The target is a DUF402 domain-containing protein from Staphylococcus.

Target sequence: SRVIQVIVYFHSEYWFNVICMFREDGIYYYCNLSSPFVCDEEALKYIDYDLDIKVYPNGKYHLLDEDEYEQHMNQMNYPHDIDIILRRNVDILQQWIEQKKGPFAPDFIKVWKERYKKIRQY

Starting nanobody, numbered sequentially along the chain: QVQLVESGGGLVQPGGSLRLSCAASRSDFASRAYGWYRQAPGKERESVASHGYTGVITYADSVKGRFTISRDNAKNTVYLQMNSLKPEDTAVYYCTTRRLLSSDKSWGQGTQVTVSS

Predicted complex (target, then binder):
Amino acid sequence: SRVIQVIVYFHSEYWFNVICMFREDGIYYYCNLSSPFVCDEEALKYIDYDLDIKVYPNGKYHLLDEDEYEQHMNQMNYPHDIDIILRRNVDILQQWIEQKKGPFAPDFIKVWKERYKKIRQY
Amino acid sequence: QVQLVESGGGLVQPGGSLRLSCAASRSDFASRAYGWYRQAPGKERESVASHGYTGVITYADSVKGRFTISRDNAKNTVYLQMNSLKPEDTAVYYCTTRRLLSSDKSWGQGTQVTVSS
């Protein structure tokens, strides 16, 4: 289906970012495991860990099973500290999806669209 | 294949407390995430509390501060302590479980909680 609008969510403390895609058949979310962003004069910067979660309009999502996750970590040769952080943030992200928190909240997009309109008026 | 059996539901007055239990039948209990959902008549099933496999706990805003989820790995049991119960908490409560990185859930049969004077 056709993509109508996209909103991207970044958080300074969490190790993921979320792309909210508004399509004709509903809202899809593409979640990427990443370092927290830093912002300098040139850009918003972060490290991508190449682990993506697609969330469908019915709330279903898929990433990897445990074995696939371990294979990914080994192939990328990530340090143990990164593994601990990523597992915790996958846990957080999955719970946010299921509890409809943050970018997954029913009114999240409505609130941010209103904020954006106000900023653009000035 | 996971079998989940809820217990501890019942009738309670507003302001009262109940503790729900969910007994799991699998030896991989410690490596799974568990949660509680509820469904009131005529409403969609909603998540109430989650206990992740790394120990991360989240609550729905409507129950935060009143409900507590916990797990006992030795007994393969998940609990939901419900305090300060309100009529709005009346629902069938379901225990759920999932593996890491999957939204596919196994569900118990549910236990009725009724909050009424």

All structures and outcomes here are computed predictions, and none has been checked by experiment.

Problem: The starting design is the first baseline. What happens with L101->V, in the binder's CDR3?

Solution: The variant ranks lower and yields no reliable binding pose. The leucine lies against target L64, Y69 and V90, while its backbone hydrogen-bonds to target L63 and Q94. Valine is also hydrophobic, but it branches right beside the backbone, which may hinder that arrangement. Leucine stays.

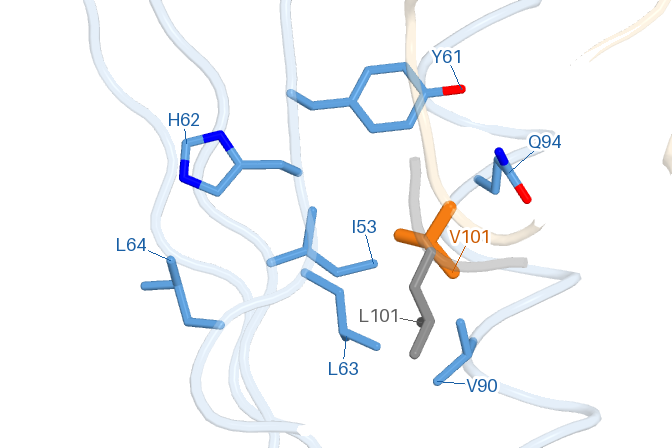
L101->V near target L63, V90 and Q94, with the old side chain gray, the new one orange and target residues blue. In every panel, a dashed line is a polar contact in that particular model; a bond that most other predictions lack is treated as absent in the text.

Problem: How does G52->L + Y53->F, in CDR2, compare?

Solution: It is predicted to bind far worse, and the complex cannot be modelled with confidence. Binder G52 only grazes target D91 and Q95, and binder Y53 rests on D91. Leucine may need room that glycine leaves free, though the loss of the tyrosine hydroxyl could also contribute. Neither substitution is kept.

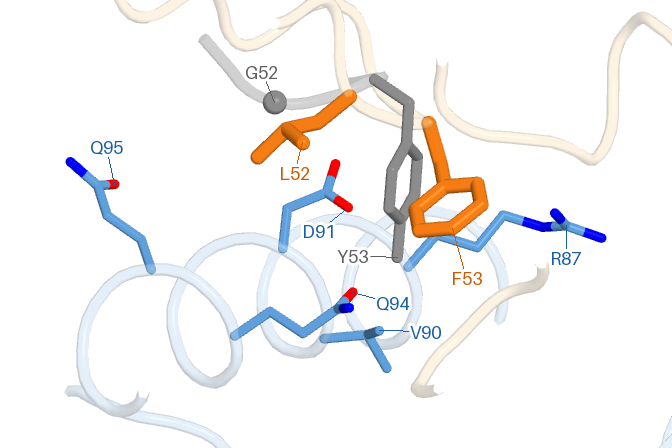
G52->L + Y53->F with target R87, D91, Q94 and Q95.

Problem: What does S102->P do in CDR3?

Solution: The variant comes out behind in the prediction, without a dependable pose. The serine makes only faint contact with target Y61 and Q94, so its own contacts explain little. Proline restricts the backbone and removes an amide hydrogen, perhaps disturbing the neighbors that bond to the target's strand. Serine remains.

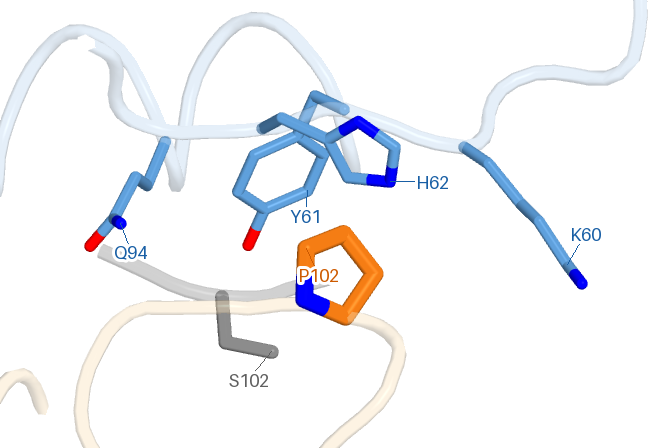
S102->P beside target Y61, H62 and Q94.

Problem: And V56->I, in CDR2?

Solution: The ranking is about the same, so the baseline stands. Valine sits against R88, D91, I92 and Q95 on a target helix. Isoleucine retains the packing on R88 and I92 and the backbone hydrogen bond to Q95. Elsewhere, binder R99 gains a salt bridge to target E66, and binder S47 stops packing on target Q99. The extra carbon seems tolerated but unrewarded.

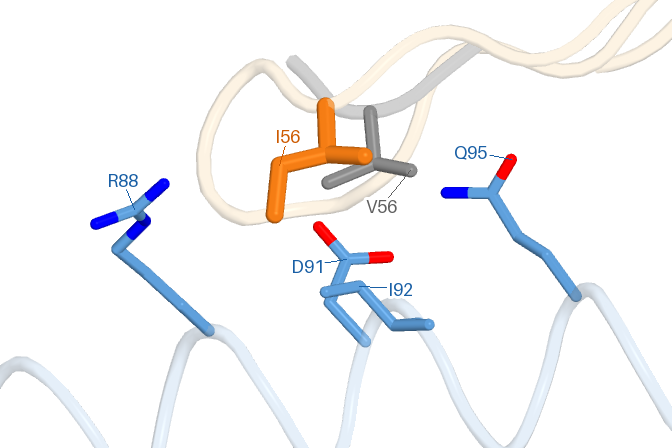
V56->I with target R88, D91, I92 and Q95.

Problem: Where does L101->V + S103->Q, both in CDR3, land?

Solution: It ranks far worse, with no trustworthy pose, and is dropped. Binder S103 nestles against target K60 and Y61 and hydrogen-bonds to the Y61 backbone. Since valine alone already costs something, the deeper fall suggests that the longer glutamine also fits poorly beside this strand.

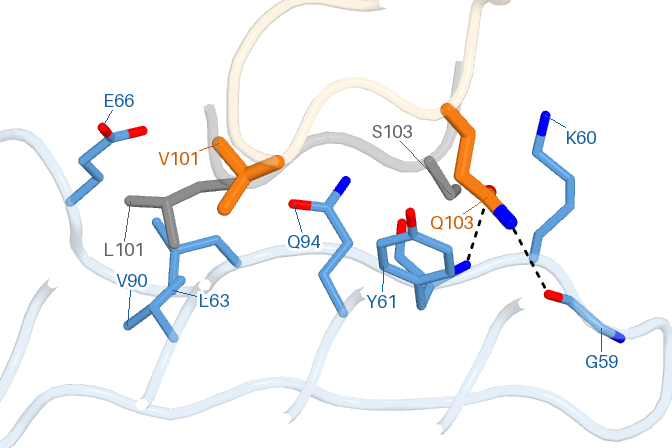
L101->V + S103->Q with target K60, Y61, L63 and V90.

Problem: What follows from G52->H + T58->S, in CDR2?

Solution: The prediction puts this variant far behind, and its placement is uncertain. Binder T58 hydrogen-bonds to target Q95 and Q99, and serine keeps the hydroxyl needed for such bonds. A histidine ring in place of glycine, close to target D91 and Q95, is the likelier problem, though the pair cannot prove it. The baseline is unchanged.

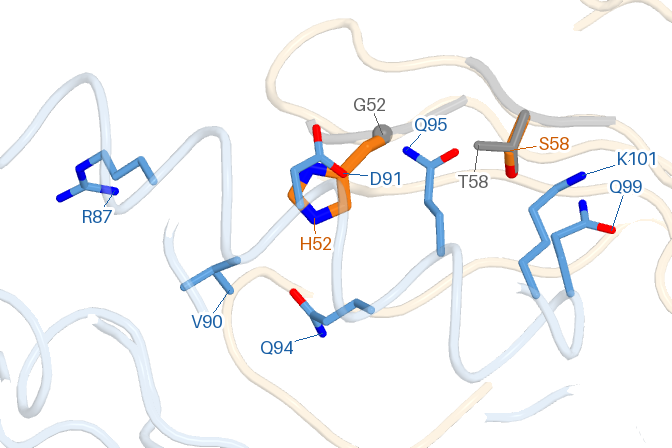
G52->H + T58->S, laid onto the baseline's pose, with target D91, Q95, Q99 and K101.

Problem: How does G52->S + L101->H fare, with one substitution in CDR2 and one in CDR3?

Solution: It ranks far lower, has no convincing pose and is discarded. Histidine brings a polar ring to where leucine meets target L64, Y69 and V90, and serine adds a side chain near target D91 and Q95. Either could be responsible. Every replacement of binder G52 has accompanied a large drop, but always alongside another substitution.

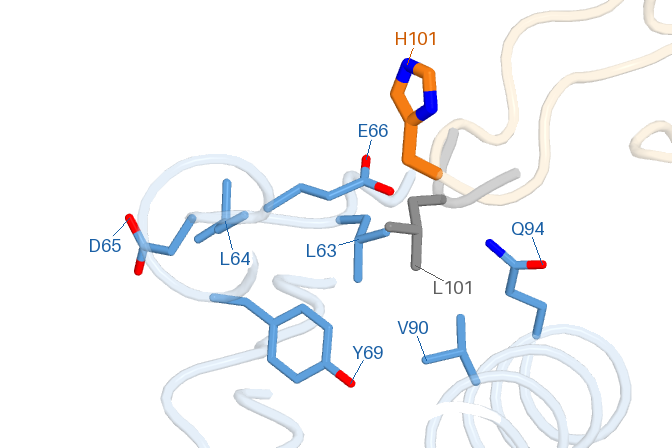
L101->H among target L63, L64, Y69 and V90.

Problem: What is the effect of T54->N, in CDR2?

Solution: The variant is predicted to bind worse. Threonine fits against target R87, R88 and D91, hydrogen-bonding to D91 through both backbone and side chain. Asparagine merely brushes these residues, and new links from binder R98 to target D91 and Q94 apparently do not compensate. The compact hydroxyl side chain seems to suit this helix, and it stays.

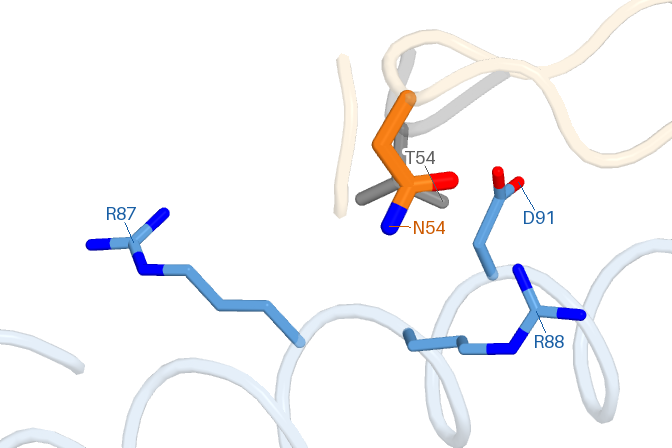
T54->N facing target R87, R88 and D91.

Problem: What about I57->T + T58->S, adjacent in CDR2?

Solution: This variant ranks higher and becomes the baseline. Binder position 57 hardly meets target Q95 with either residue. S58 gives up threonine's side-chain bond to Q95, but keeps the one to target Q99 and adds a backbone bond to Q99 and a hydrogen bond to target K101. Binder S50 now bonds to Q95, while binder V56 and R98 lose some packing. The rearranged polar network may explain the gain, although neither substitution is isolated.

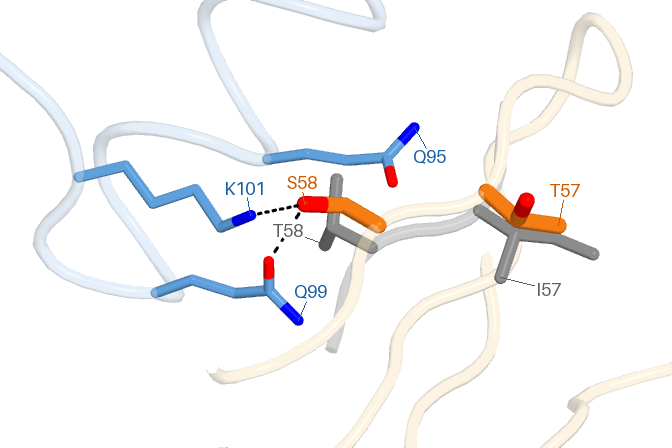
I57->T + T58->S with target Q95, Q99 and K101.

Problem: How does L100->V, in CDR3, affect this baseline?

Solution: It comes out ahead in the prediction and is carried forward. Leucine and valine both lean on target Y69, so the visible gains lie elsewhere: binder Y53 hydrogen-bonds to target Q94, and binder V56 packs on target D91 again. The smaller hydrophobic side chain may let the loops settle more closely.

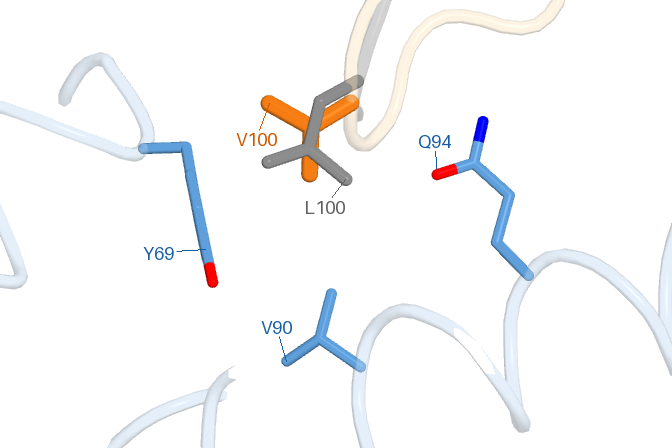
L100->V near target Y69, V90 and Q94.

Problem: What comes of A33->P + R98->S, in CDR1 and CDR3?

Solution: The variant is predicted to bind better, and both substitutions enter the baseline. Proline lightly touches target Q94, where alanine has no stable contact. Serine trades arginine's salt bridge with target E98 for a hydrogen bond to Q94. Binder Y53 leaves Q94, packs on target Y69 and R87, and hydrogen-bonds to Y69. A closer fit may outweigh the lost charge pair, but the credit belongs to the two substitutions jointly.

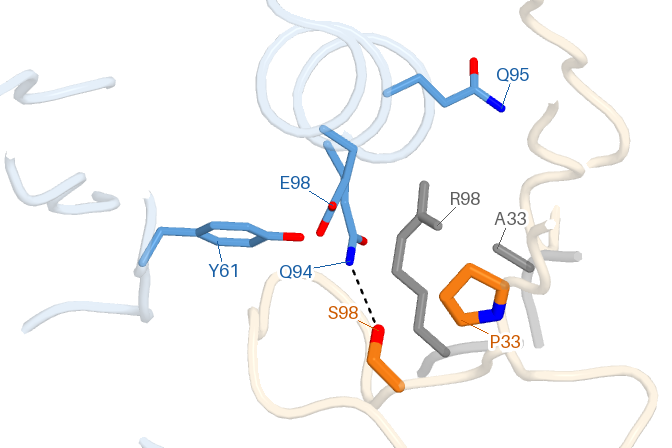
A33->P + R98->S with target Q94, Q95 and E98.

Problem: Where does L101->I, in CDR3, place the design?

Solution: It ranks far lower, so leucine is retained. In this baseline, leucine reaches target L51, I53, L63, Y69 and V90. Isoleucine still packs, now also on target Y61 and Q94, but loses L51, Y69 and the backbone bond to Q94. Binder Y53 also loses its packing on Y69 and R87. Like valine, isoleucine branches next to the backbone, which suggests that shape matters more here than hydrophobicity.

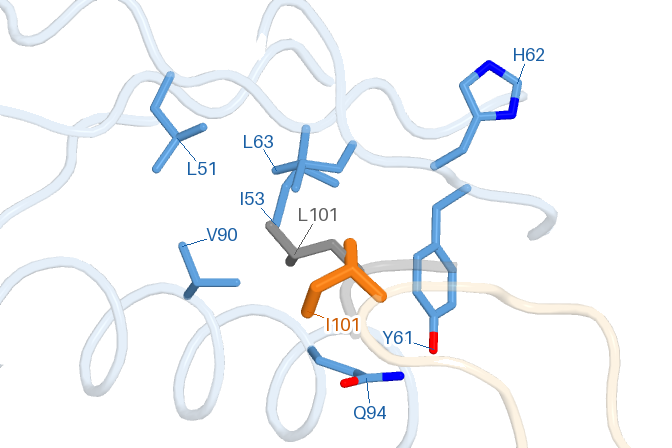
L101->I among target L51, I53, L63, V90 and Q94.

Problem: What does Y53->S + T57->I, in CDR2, change?

Solution: The prediction has it roughly level, and the baseline holds. Serine loses the tyrosine's packing and its hydrogen bonds to target Y69 and R87, but keeps the backbone bond to target D91 and adds a side-chain bond there. Binder position 57 still only skims target Q95. The aromatic ring appears dispensable, at least in this pairing.

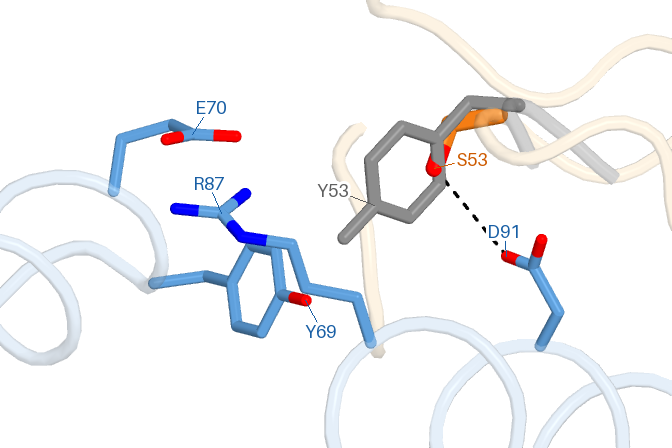
Y53->S with target Y69, R87 and D91.

Problem: How does Y53->K + L101->G, in CDR2 and CDR3, compare?

Solution: It ranks about the same and is not adopted. Lysine keeps only the backbone bond to target D91. Glycine gives up all of leucine's packing, yet hydrogen-bonds through its backbone to target L63 and Q94. Binder V56 and V100 lose packing too, and binder R99 loses its salt bridge to target E68. The contacts do not explain why so much loss costs so little. Possibly backbone geometry counts most at binder position 101, with glycine permitting what valine and isoleucine hinder.

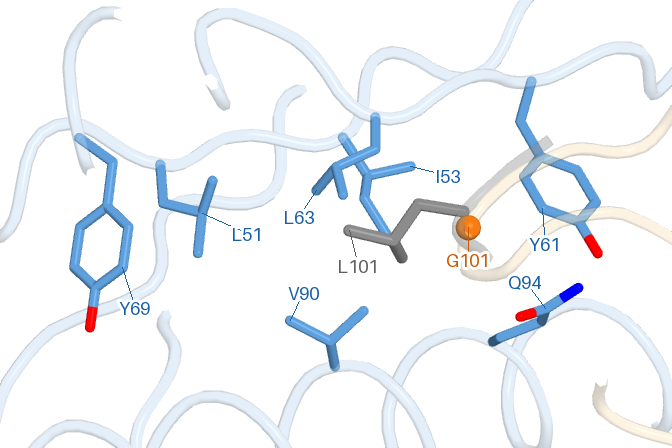
L101->G near target L63, Y69, V90 and Q94.

Problem: What happens with R99->V, in CDR3?

Solution: The variant falls far behind in the prediction, and arginine stays. Its salt bridge with E68, on a target loop, gives way to a glancing valine contact with target Q94. Losing the charge may matter, but the preceding variant loses the same bridge without a clear penalty, so valine may also unsettle CDR3.

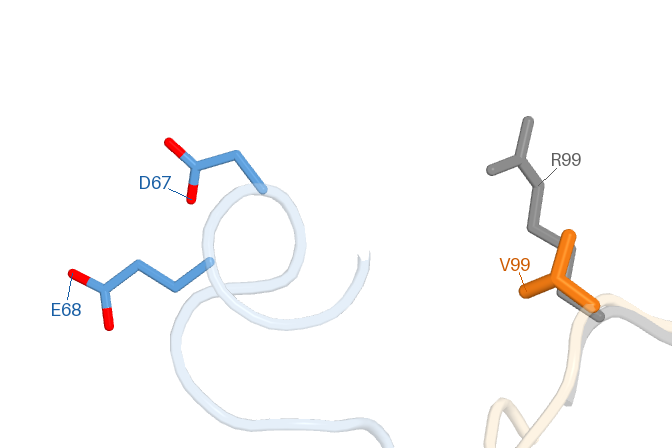
R99->V with target D67 and E68.

Problem: How does P33->I + S103->R, in CDR1 and CDR3, perform?

Solution: It is predicted to bind far worse and is set aside. Isoleucine presses on target Q94, which proline only grazes. Arginine packs on target G59 and Y61 but loses both of serine's hydrogen bonds to the Y61 backbone. Binder R99 gains a backbone bond to Q94, while binder Y53 loses its bond to target Y69 and its packing on Y69 and R87. As with glutamine, a long side chain at binder position 103 is suspect, though never tested alone.

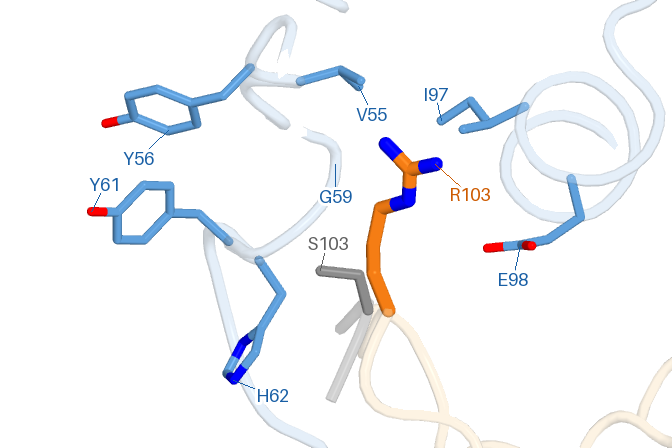
S103->R beside target G59, Y61 and H62.

The best design overall carries A33->P + I57->T + T58->S + R98->S + L100->V. It ranks far higher than the start, and its interface is predicted with confidence.

Final sequence: QVQLVESGGGLVQPGGSLRLSCAASRSDFASRPYGWYRQAPGKERESVASHGYTGVTSYADSVKGRFTISRDNAKNTVYLQMNSLKPEDTAVYYCTTSRVLSSDKSWGQGTQVTVSS

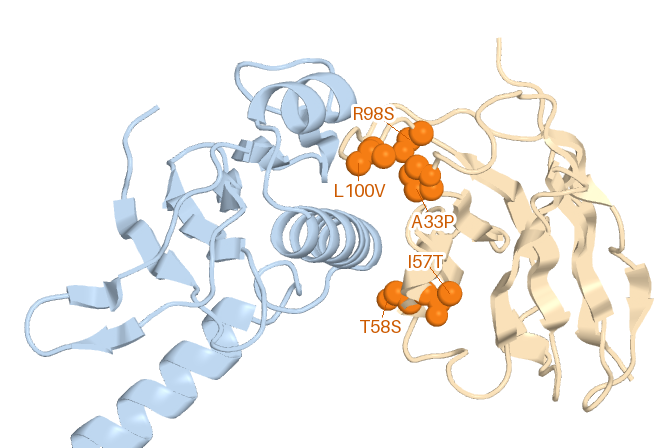
The whole final complex, with the target pale blue, the binder pale orange and side chains that differ from the start as orange spheres.

Along the target helix from R87 to Q99 and the following K101, the predictions favor compact side chains that hydrogen-bond: binder T54 at D91, S50 at Q95, S58 at Q99 and K101, and S98, introduced with P33, at Q94. Binder position 56 accepts valine or isoleucine, while positions 53 and 57 appear permissive.

Around the target's Y61 to L63 strand and nearby Y69, they favor a CDR3 that keeps its backbone hydrogen bonds, with a small hydrophobic V100, leucine at 101 and serines at 102 and 103. Glycine at 101 is tolerated in one pairing. Binder R99 and K105 supply positive partners for target E68 and E98, although only R99 is tested.

The predictions argue against valine or isoleucine at binder position 101, asparagine at 54, valine at 99 and proline at 102. Less certainly, because the evidence comes from paired substitutions, they also disfavor replacing binder G52 or placing a long side chain at 103.